# Single substitutions in a minibinder against a DUF309 protein

The target was a DUF309 domain-containing protein from Roseobacteraceae. Its site was a mostly helical surface, bordered by loops, that mixed hydrophobic side chains with acidic and basic ones.

Target sequence: MGVLVPPHAHVPGLNARHPEDWFDHIKASATDETPVQLLHQTEAWQAGLSYFHGGYFWECHEVLEAVWMHAPDPSPERTFVQSMIQLANARLKVRMGKPNAARRLCAMVDDLLGQCGAAETILGLRLSDTSAWVEATRVQINMLDNA

Starting minibinder, 94 residues: MDEELYKKYKEKFKGDMVVGDFIHFIALEFFEKNLPIKEIVEEFRKDYDDSPEISSKSKKIQKELLEALEDLKEFIIENEKEFKKFIEKNKKLN

A model of the two together, with the target as the first chain:
Amino acid sequence: MGVLVPPHAHVPGLNARHPEDWFDHIKASATDETPVQLLHQTEAWQAGLSYFHGGYFWECHEVLEAVWMHAPDPSPERTFVQSMIQLANARLKVRMGKPNAARRLCAMVDDLLGQCGAAETILGLRLSDTSAWVEATRVQINMLDNA
Amino acid sequence: MDEELYKKYKEKFKGDMVVGDFIHFIALEFFEKNLPIKEIVEEFRKDYDDSPEISSKSKKIQKELLEALEDLKEFIIENEKEFKKFIEKNKKLN
């Protein structure tokens, strides 16, 4: 699936924001009519994962908020999407040189993942893989502290 | 007791996670670090002033979110003992 990539990864304080409407077509892919079991097929979800793995953490947050807003409240899907958003925020804080904020966000991600219950996968992702990404982020935070 | 103010702002900003994140952040820091609530809230605000949850919103929404967080902070500080009971109750239910 082809995902439009913005011209740069935005890091607040270091470079320019994207045009306000740049992500509108992506965010529109998730609606109140989207069945929860199909949220992972939306362009917003796919773009969010692509942005996360590509290092576009601010952008990941933007598009995943659309998925989160249209997930049933409450649901393990909504909680899991929130965990992915906060993980992206944690990695953004590492890029911003804010290790304490990043560490606090990692703790929030762990708690949100715990709230997802006994599920092995949600929206096509293994919760154990997401937990591993949190630990990888903690390694990055520790490296920042030692710099 | 503080549930009415929290529910008011949670409903007002239901398309945004910031109000829920605020309470969640305080609960985690309270249990992990046993810090004064005032210090926890000040650290949250510092973390969020330039975060995408705030900065991506219109200037009107930014102002409203920051005012809601300030209202919740003042309420929590003034009702610290009751707020700690609320957090402990909800942690045991998890």
């Amino acid at each position: 699936m082809g995902v439009l990539v913005p011209p740069h990864a935005h890091v607040p304080g270091l470079n320019a924001r994207h045009p306000e409407d740049w992500f509108d077509h992506i965010k529109a892919s998730a609606t109140d009519e989207t069945p929860v079991q199909l949220l992972h097929q939306t362009e917003a979800w796919q773009a969010g994962l692509s942005y996360f793995h590509g290092g576009y953490f601010w952008e990941c947050h933007e598009v995943l908020e659309a998925v989160w807003m249209h997930a049933p409240d409450p649901s393990p899907e909504r909680t899991f999407v929130q965990s992915m958003i906060q993980l992206a925020n944690a990695r953004l804080k590492v890029r911003m040189g804010k290790p304490n904020a990043a560490r606090r966000l990692c703790a929030m991600v762990d708690d949100l993942l715990g709230q997802c219950g006994a599920a092995e996968t949600i929206l096509g992702l293994r919760l154990s893989d997401t937990s591993a990404w949190v630990e990888a982020t903690r390694v990055q935070i520790n490296m920042l502290d030692n710099a | 007791m503080d549930e009415e103010l929290y529910k008011k702002y949670k409903e007002k900003f239901k398309g945004d996670m910031v109000v829920g994140d605020f309470i969640h952040f305080i609960a985690l820091e309270f249990f992990e670090k046993n810090l004064p609530i005032k210090e926890i809230v000040e650290e949250f605000r510092k973390d969020y002033d330039d975060s995408p949850e705030i900065s991506s919103k219109s200037k009107k929404i930014q102002k409203e979110l920051l005012e809601a967080l300030e209202d919740l902070k003042e309420f929590i500080i003034e009702n610290e003992k009751e707020f700690k009971k609320f957090i402990e109750k909800n942690k045991k239910l998890n």

In the starting model, binder helix 2 lay across target residues W68, I85 and M108, helix 3 faced the basic residues K93, K98 and R104, and helix 4 sat beside W58 and H61. All structures and binding changes described here were computed, not measured. Each trial made one substitution in the parent sequence, meaning the best design up to that point.

## Trial 1. E43G

Introduced into the parent sequence, E43G produced a large loss in predicted binding. E43, in binder helix 3, had formed a salt bridge with target R104, and the variant could not be placed reliably on the target. Glycine removes the charge and tends to destabilize helices, so either effect may have contributed. E43 was retained.

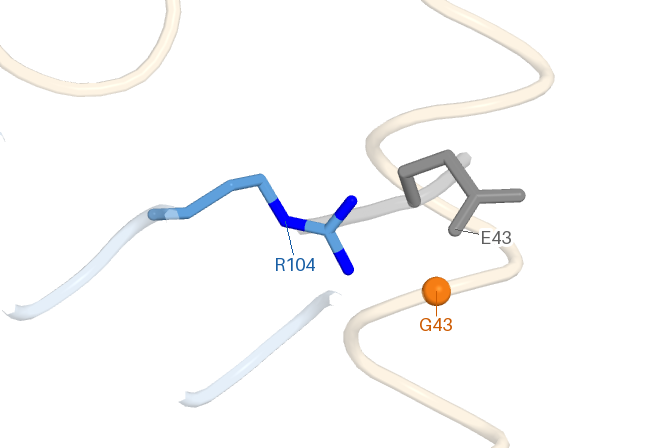
E43G beside target R104, with the old side chain in gray, the new residue in orange and the target in blue. These views use one predicted model apiece and draw its polar contacts as dashes; the description keeps to bonds found in a majority of the models.

## Trial 2. E53S

In the E53S variant, predicted recognition of the target was poorer. The glutamate in binder helix 4 had rested against target H61 and hydrogen-bonded to N89. Serine was probably too short to do the same, although no dependable model of the complex emerged to show this. The parent sequence was unchanged.

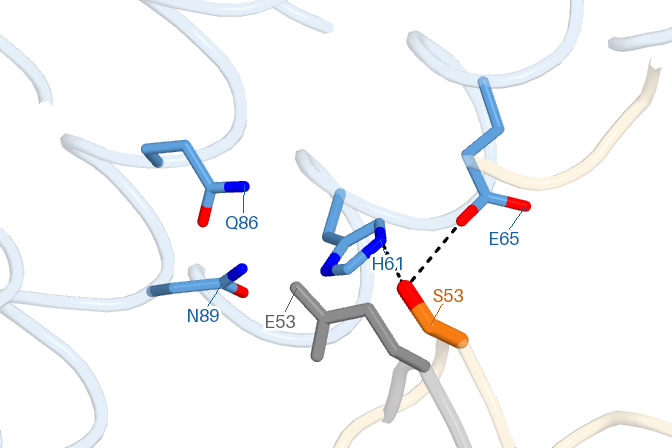
E53S with target H61, E65, Q86 and N89.

## Trial 3. S55E

The consequence of S55E was greatly strengthened predicted binding. S55, in binder helix 4, had made only a backbone hydrogen bond to target R17. Glutamate kept that bond, added hydrogen bonds to target H10 and W58, and packed against H10 and P12. Its longer reach apparently outweighed the loss of packing between binder E53 and target H61. S55E was carried forward.

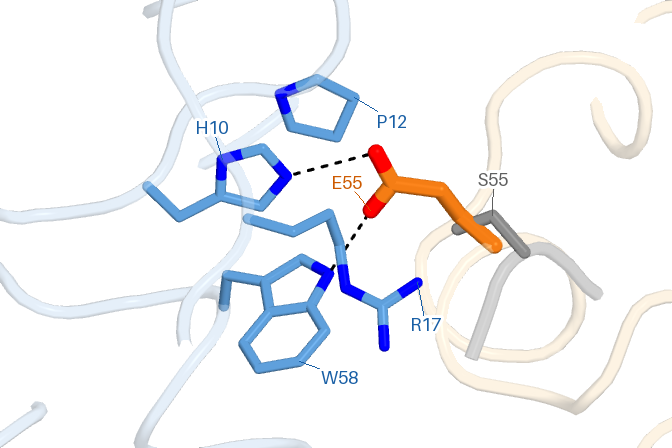
S55E with target H10, P12, R17 and W58.

## Trial 4. G15L

Placed in the new parent sequence, G15L produced a loss in computed binding. This binder loop glycine had only grazed target W68 and M69, and leucine found no consistent partner. Contacts appeared elsewhere, including binder F25 with target R104, so the interface did not explain the decline. The loop may have needed the backbone freedom of glycine, which was kept.

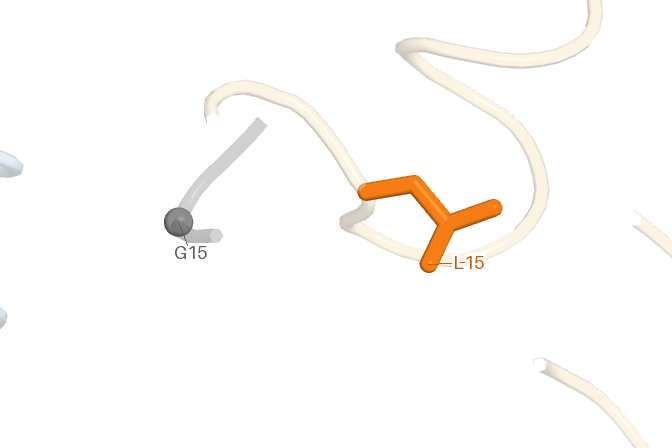
G15L, with no target residue near enough to be drawn.

## Trial 5. D50F

In the D50F variant, modelled recognition of the target was much poorer. D50, in binder helix 3, had formed salt bridges with target K93 and K98 while lying against M96. Phenylalanine offers those lysines no countercharge, a likely reason why the variant had no well-defined bound position. It was discarded.

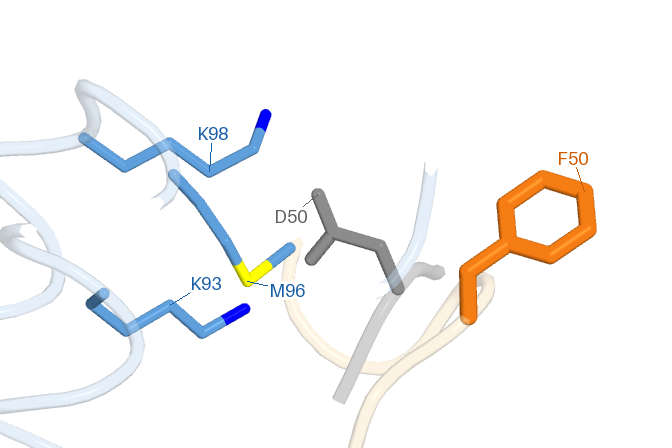
D50F with target K93, M96 and K98.

## Trial 6. H24L

H24L resulted in sharply weakened predicted binding. The histidine in binder helix 2 had packed against target M108 and hydrogen-bonded to D111. With leucine, the arrangement of the complex became uncertain, perhaps because this side chain supplies neither a flat ring nor a hydrogen-bonding group. H24 stayed.

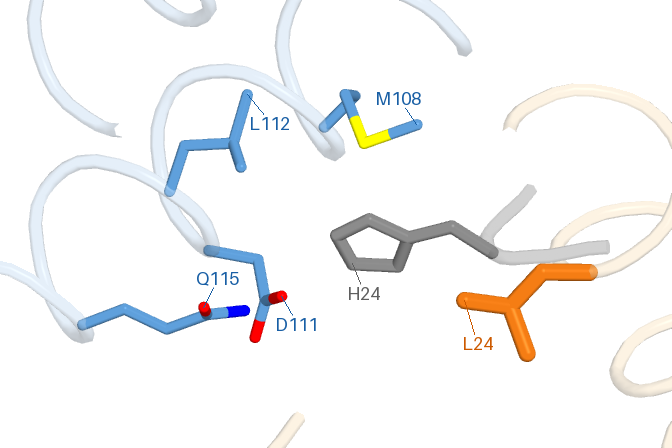
H24L with target M108, D111, L112 and Q115.

## Trial 7. D50I

Introduced into the parent sequence, D50I produced a large loss in predicted binding and was rejected. Like phenylalanine, isoleucine removed the carboxylate that had paired with target K93 and K98, and it gave no trustworthy complex. Similar results from two differently shaped hydrophobic residues suggested that the missing charge was the main cause.

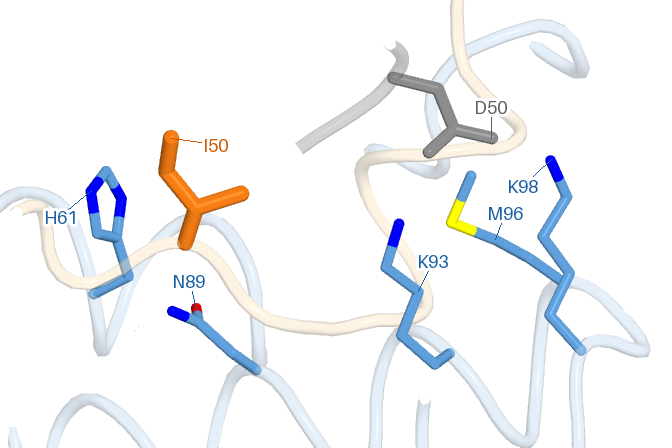
D50I with target H61, N89, K93, M96 and K98.

## Trial 8. D16Y

In the D16Y variant, predicted recognition of the target was better. D16, in a binder loop, had held a negative charge close to target E65. Tyrosine made only glancing contact with target W68, so relief of repulsion seemed a likelier explanation than packing by the ring. Elsewhere, binder E43 gained packing against target R104 and binder K57 a backbone hydrogen bond to target R17, while binder E53 lost its bond to target N89. D16Y joined S55E in the parent sequence.

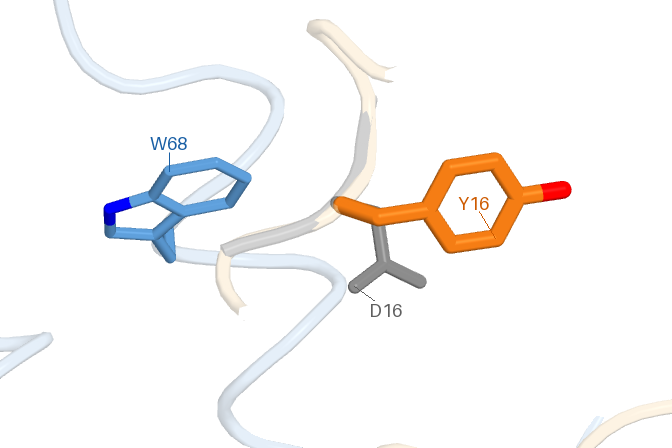
D16Y beside target W68.

## Trial 9. S56Y

The consequence of S56Y was greatly weakened computed binding. S56, in binder helix 4, had nestled against target W58. Tyrosine preserved the backbone hydrogen bond to target R17 but lay against E65 instead of W58. The space beside the tryptophan probably suited a small residue, and packing gained elsewhere did not compensate. Serine was retained.

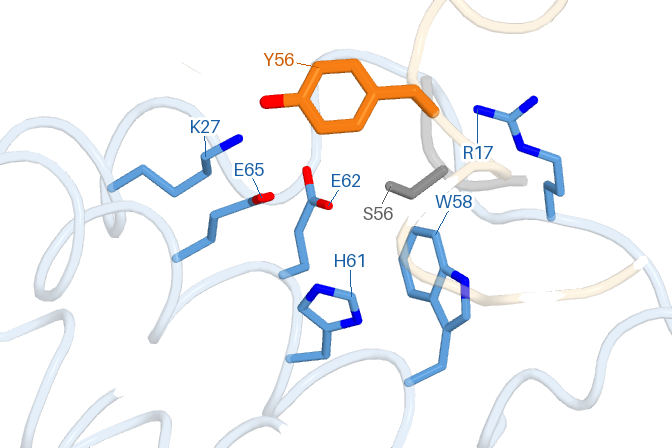
S56Y with target R17, K27, W58, H61, E62 and E65.

## Trial 10. D47T

Made in the parent sequence, D47T produced a loss in modelled binding. D47, in binder helix 3, had formed a salt bridge with target R104, contacted A101 and made a backbone hydrogen bond to K93. Threonine merely brushed R104, and binder E43 and D50 lost their packing against target R104 and M96, respectively. The aspartate therefore seemed to help seat this helix on the basic patch, and it was kept.

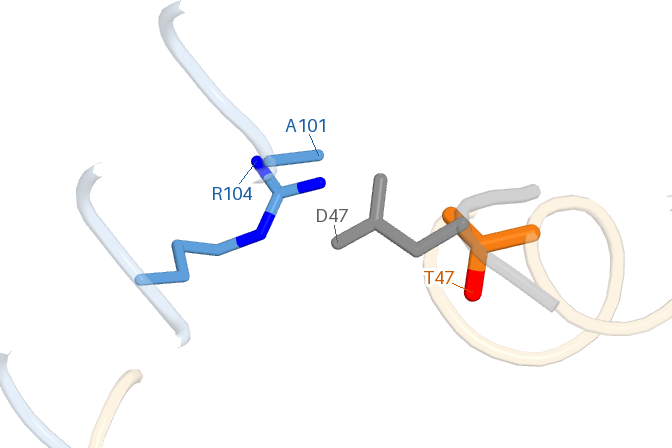
D47T with target A101 and R104.

## Trial 11. E55S

In the E55S variant, which restored the starting residue, predicted recognition was much poorer. Serine still hydrogen-bonded to target W58 and kept the backbone bond to R17, but the hydrogen bond to H10 and the packing against P12 and R17 disappeared. These target loop contacts were thus the probable source of glutamate's advantage. E55 remained in the parent sequence.

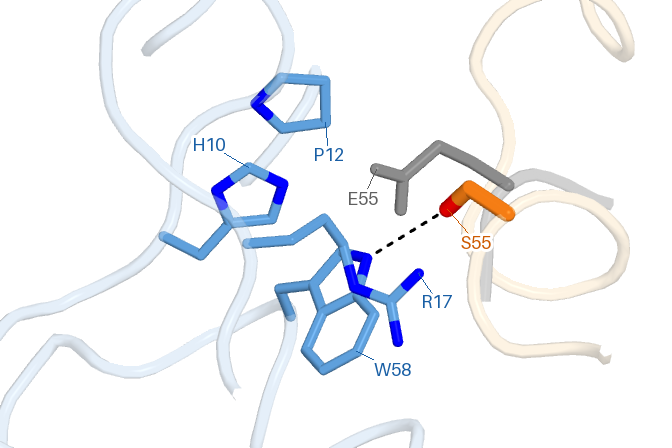
E55S with target H10, P12, R17 and W58.

## Trial 12. M17W

M17W led to weakened predicted binding. Methionine, in binder helix 2, had packed against target W68, Q82 and I85. Tryptophan touched all of these and Q86 as well, but binder E43 lost its packing against target R104, and binder K57 its backbone bond to target R17. The rigid indole may have shifted the binder where flexible methionine could adapt. The substitution was not kept.

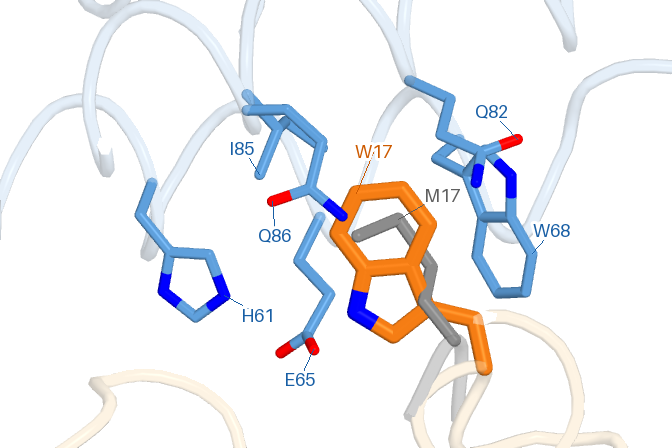
M17W with target H61, E65, W68, Q82, I85 and Q86.

## Trial 13. F44I

Introduced into the parent sequence, F44I produced a gain in predicted binding. Both residues at this position in binder helix 3 packed against target R104, and the gains lay in helix 2. There, F25 gained contact with target R104, E29 formed a salt bridge with it, and L28 moved from target A107 to M108. The smaller side chain may have let helix 2 settle around the arginine, although the E43 packing and K57 backbone bond gained in trial 8 were lost. F44I was carried forward.

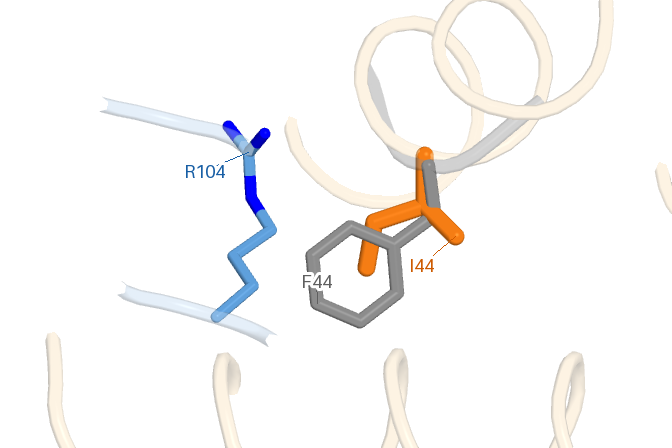
F44I beside target R104.

## Trial 14. Q62I

In the Q62I variant, computed recognition of the target was much poorer. Q62, in binder helix 5, had made only marginal contact with target R17, yet the variant could not be positioned with confidence. So light a contact did not account for the size of the loss. Glutamine was retained.

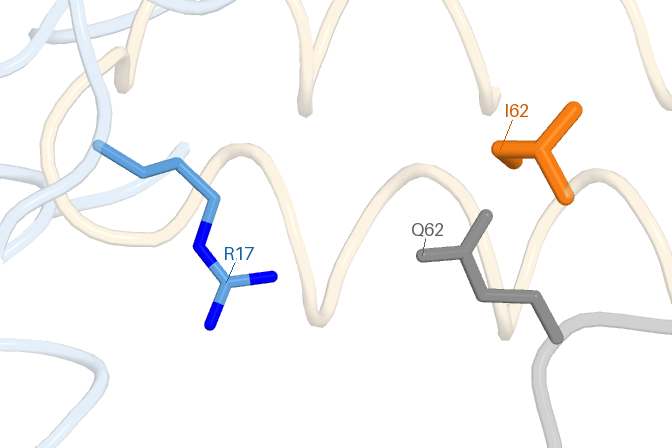
Q62I near target R17.

## Trial 15. E53Y

The consequence of E53Y was weakened predicted binding. In this parent sequence, binder E53 hydrogen-bonded to target Q86. Tyrosine bonded to both Q86 and N89 and packed against H61 and Q86, but binder P52 lost contact with target N89, and binder F25 with target R104. Since serine had also fared worse, the charge or shape of glutamate may have mattered more than added local contacts. E53 stayed.

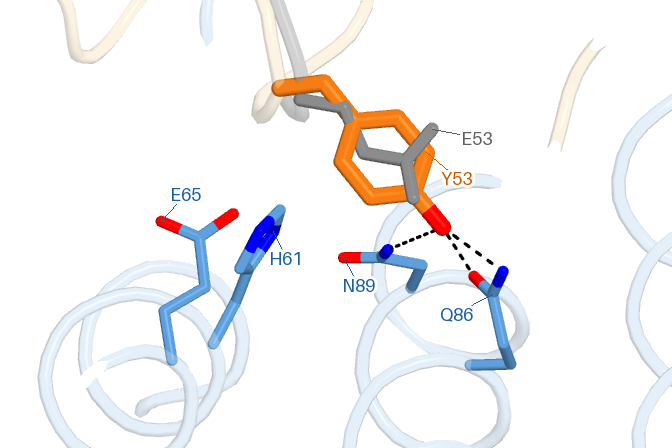
E53Y with target H61, E65, Q86 and N89.

## Trial 16. H24F

Placed in the parent sequence, H24F produced a loss in predicted binding and was not adopted. Binder H24 had packed against target M108 and L112 and hydrogen-bonded to D111. Phenylalanine lay against M108 and D111 but could not form that bond. The penalty was milder than that of leucine, albeit in a different parent sequence, suggesting that a ring replaced part of what histidine provided.

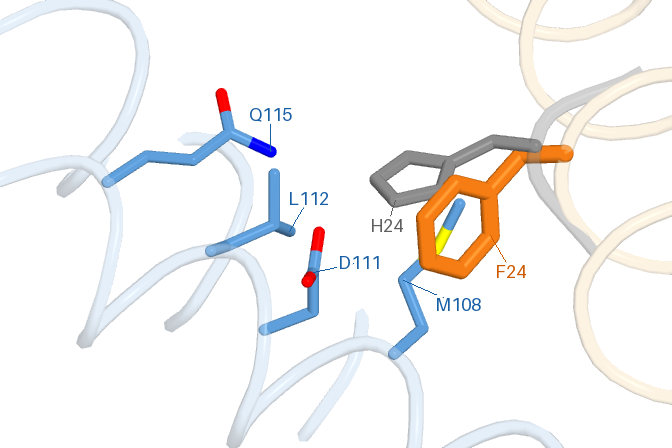
H24F with target M108, D111, L112 and Q115.

## Final design and target preferences

The best design carried D16Y+F44I+S55E. Its predicted binding was far better than that of the starting design, and its interface was modelled with confidence.

Final sequence: MDEELYKKYKEKFKGYMVVGDFIHFIALEFFEKNLPIKEIVEEIRKDYDDSPEIESKSKKIQKELLEALEDLKEFIIENEKEFKKFIEKNKKLN

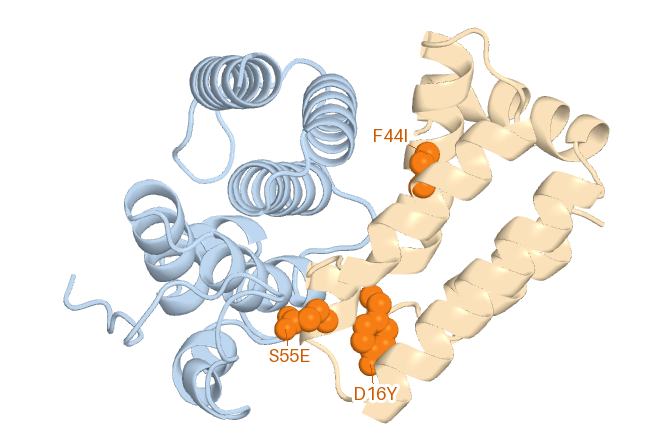
The whole final complex, with the target in pale blue, the binder in pale orange and the side chains that differ from the start as orange spheres.

The predictions favored acidic residues on binder helix 3 opposite the target's basic patch: D50 for K93 and K98, and E43 and D47 near R104. Beside that arginine, isoleucine was preferred to phenylalanine at binder position 44. On helix 2, they favored flexible M17 against target W68 and I85, and the polar ring of H24 against target M108 and D111. Binder D21, F25, L28, E29, P52 and K57 also contributed contacts but were not varied.

On helix 4, the predictions favored a glutamate at position 55 long enough to reach target H10 and P12, another glutamate at 53 and a small residue at 56. At the margins, they preferred binder G15, Q62 and an uncharged residue at 16. They argued against placing an acid at that position near target E65, trading salt bridges or hydrogen bonds for hydrophobic side chains, and adding aromatic bulk at binder positions 17, 53 or 56, even where it touched more of the target.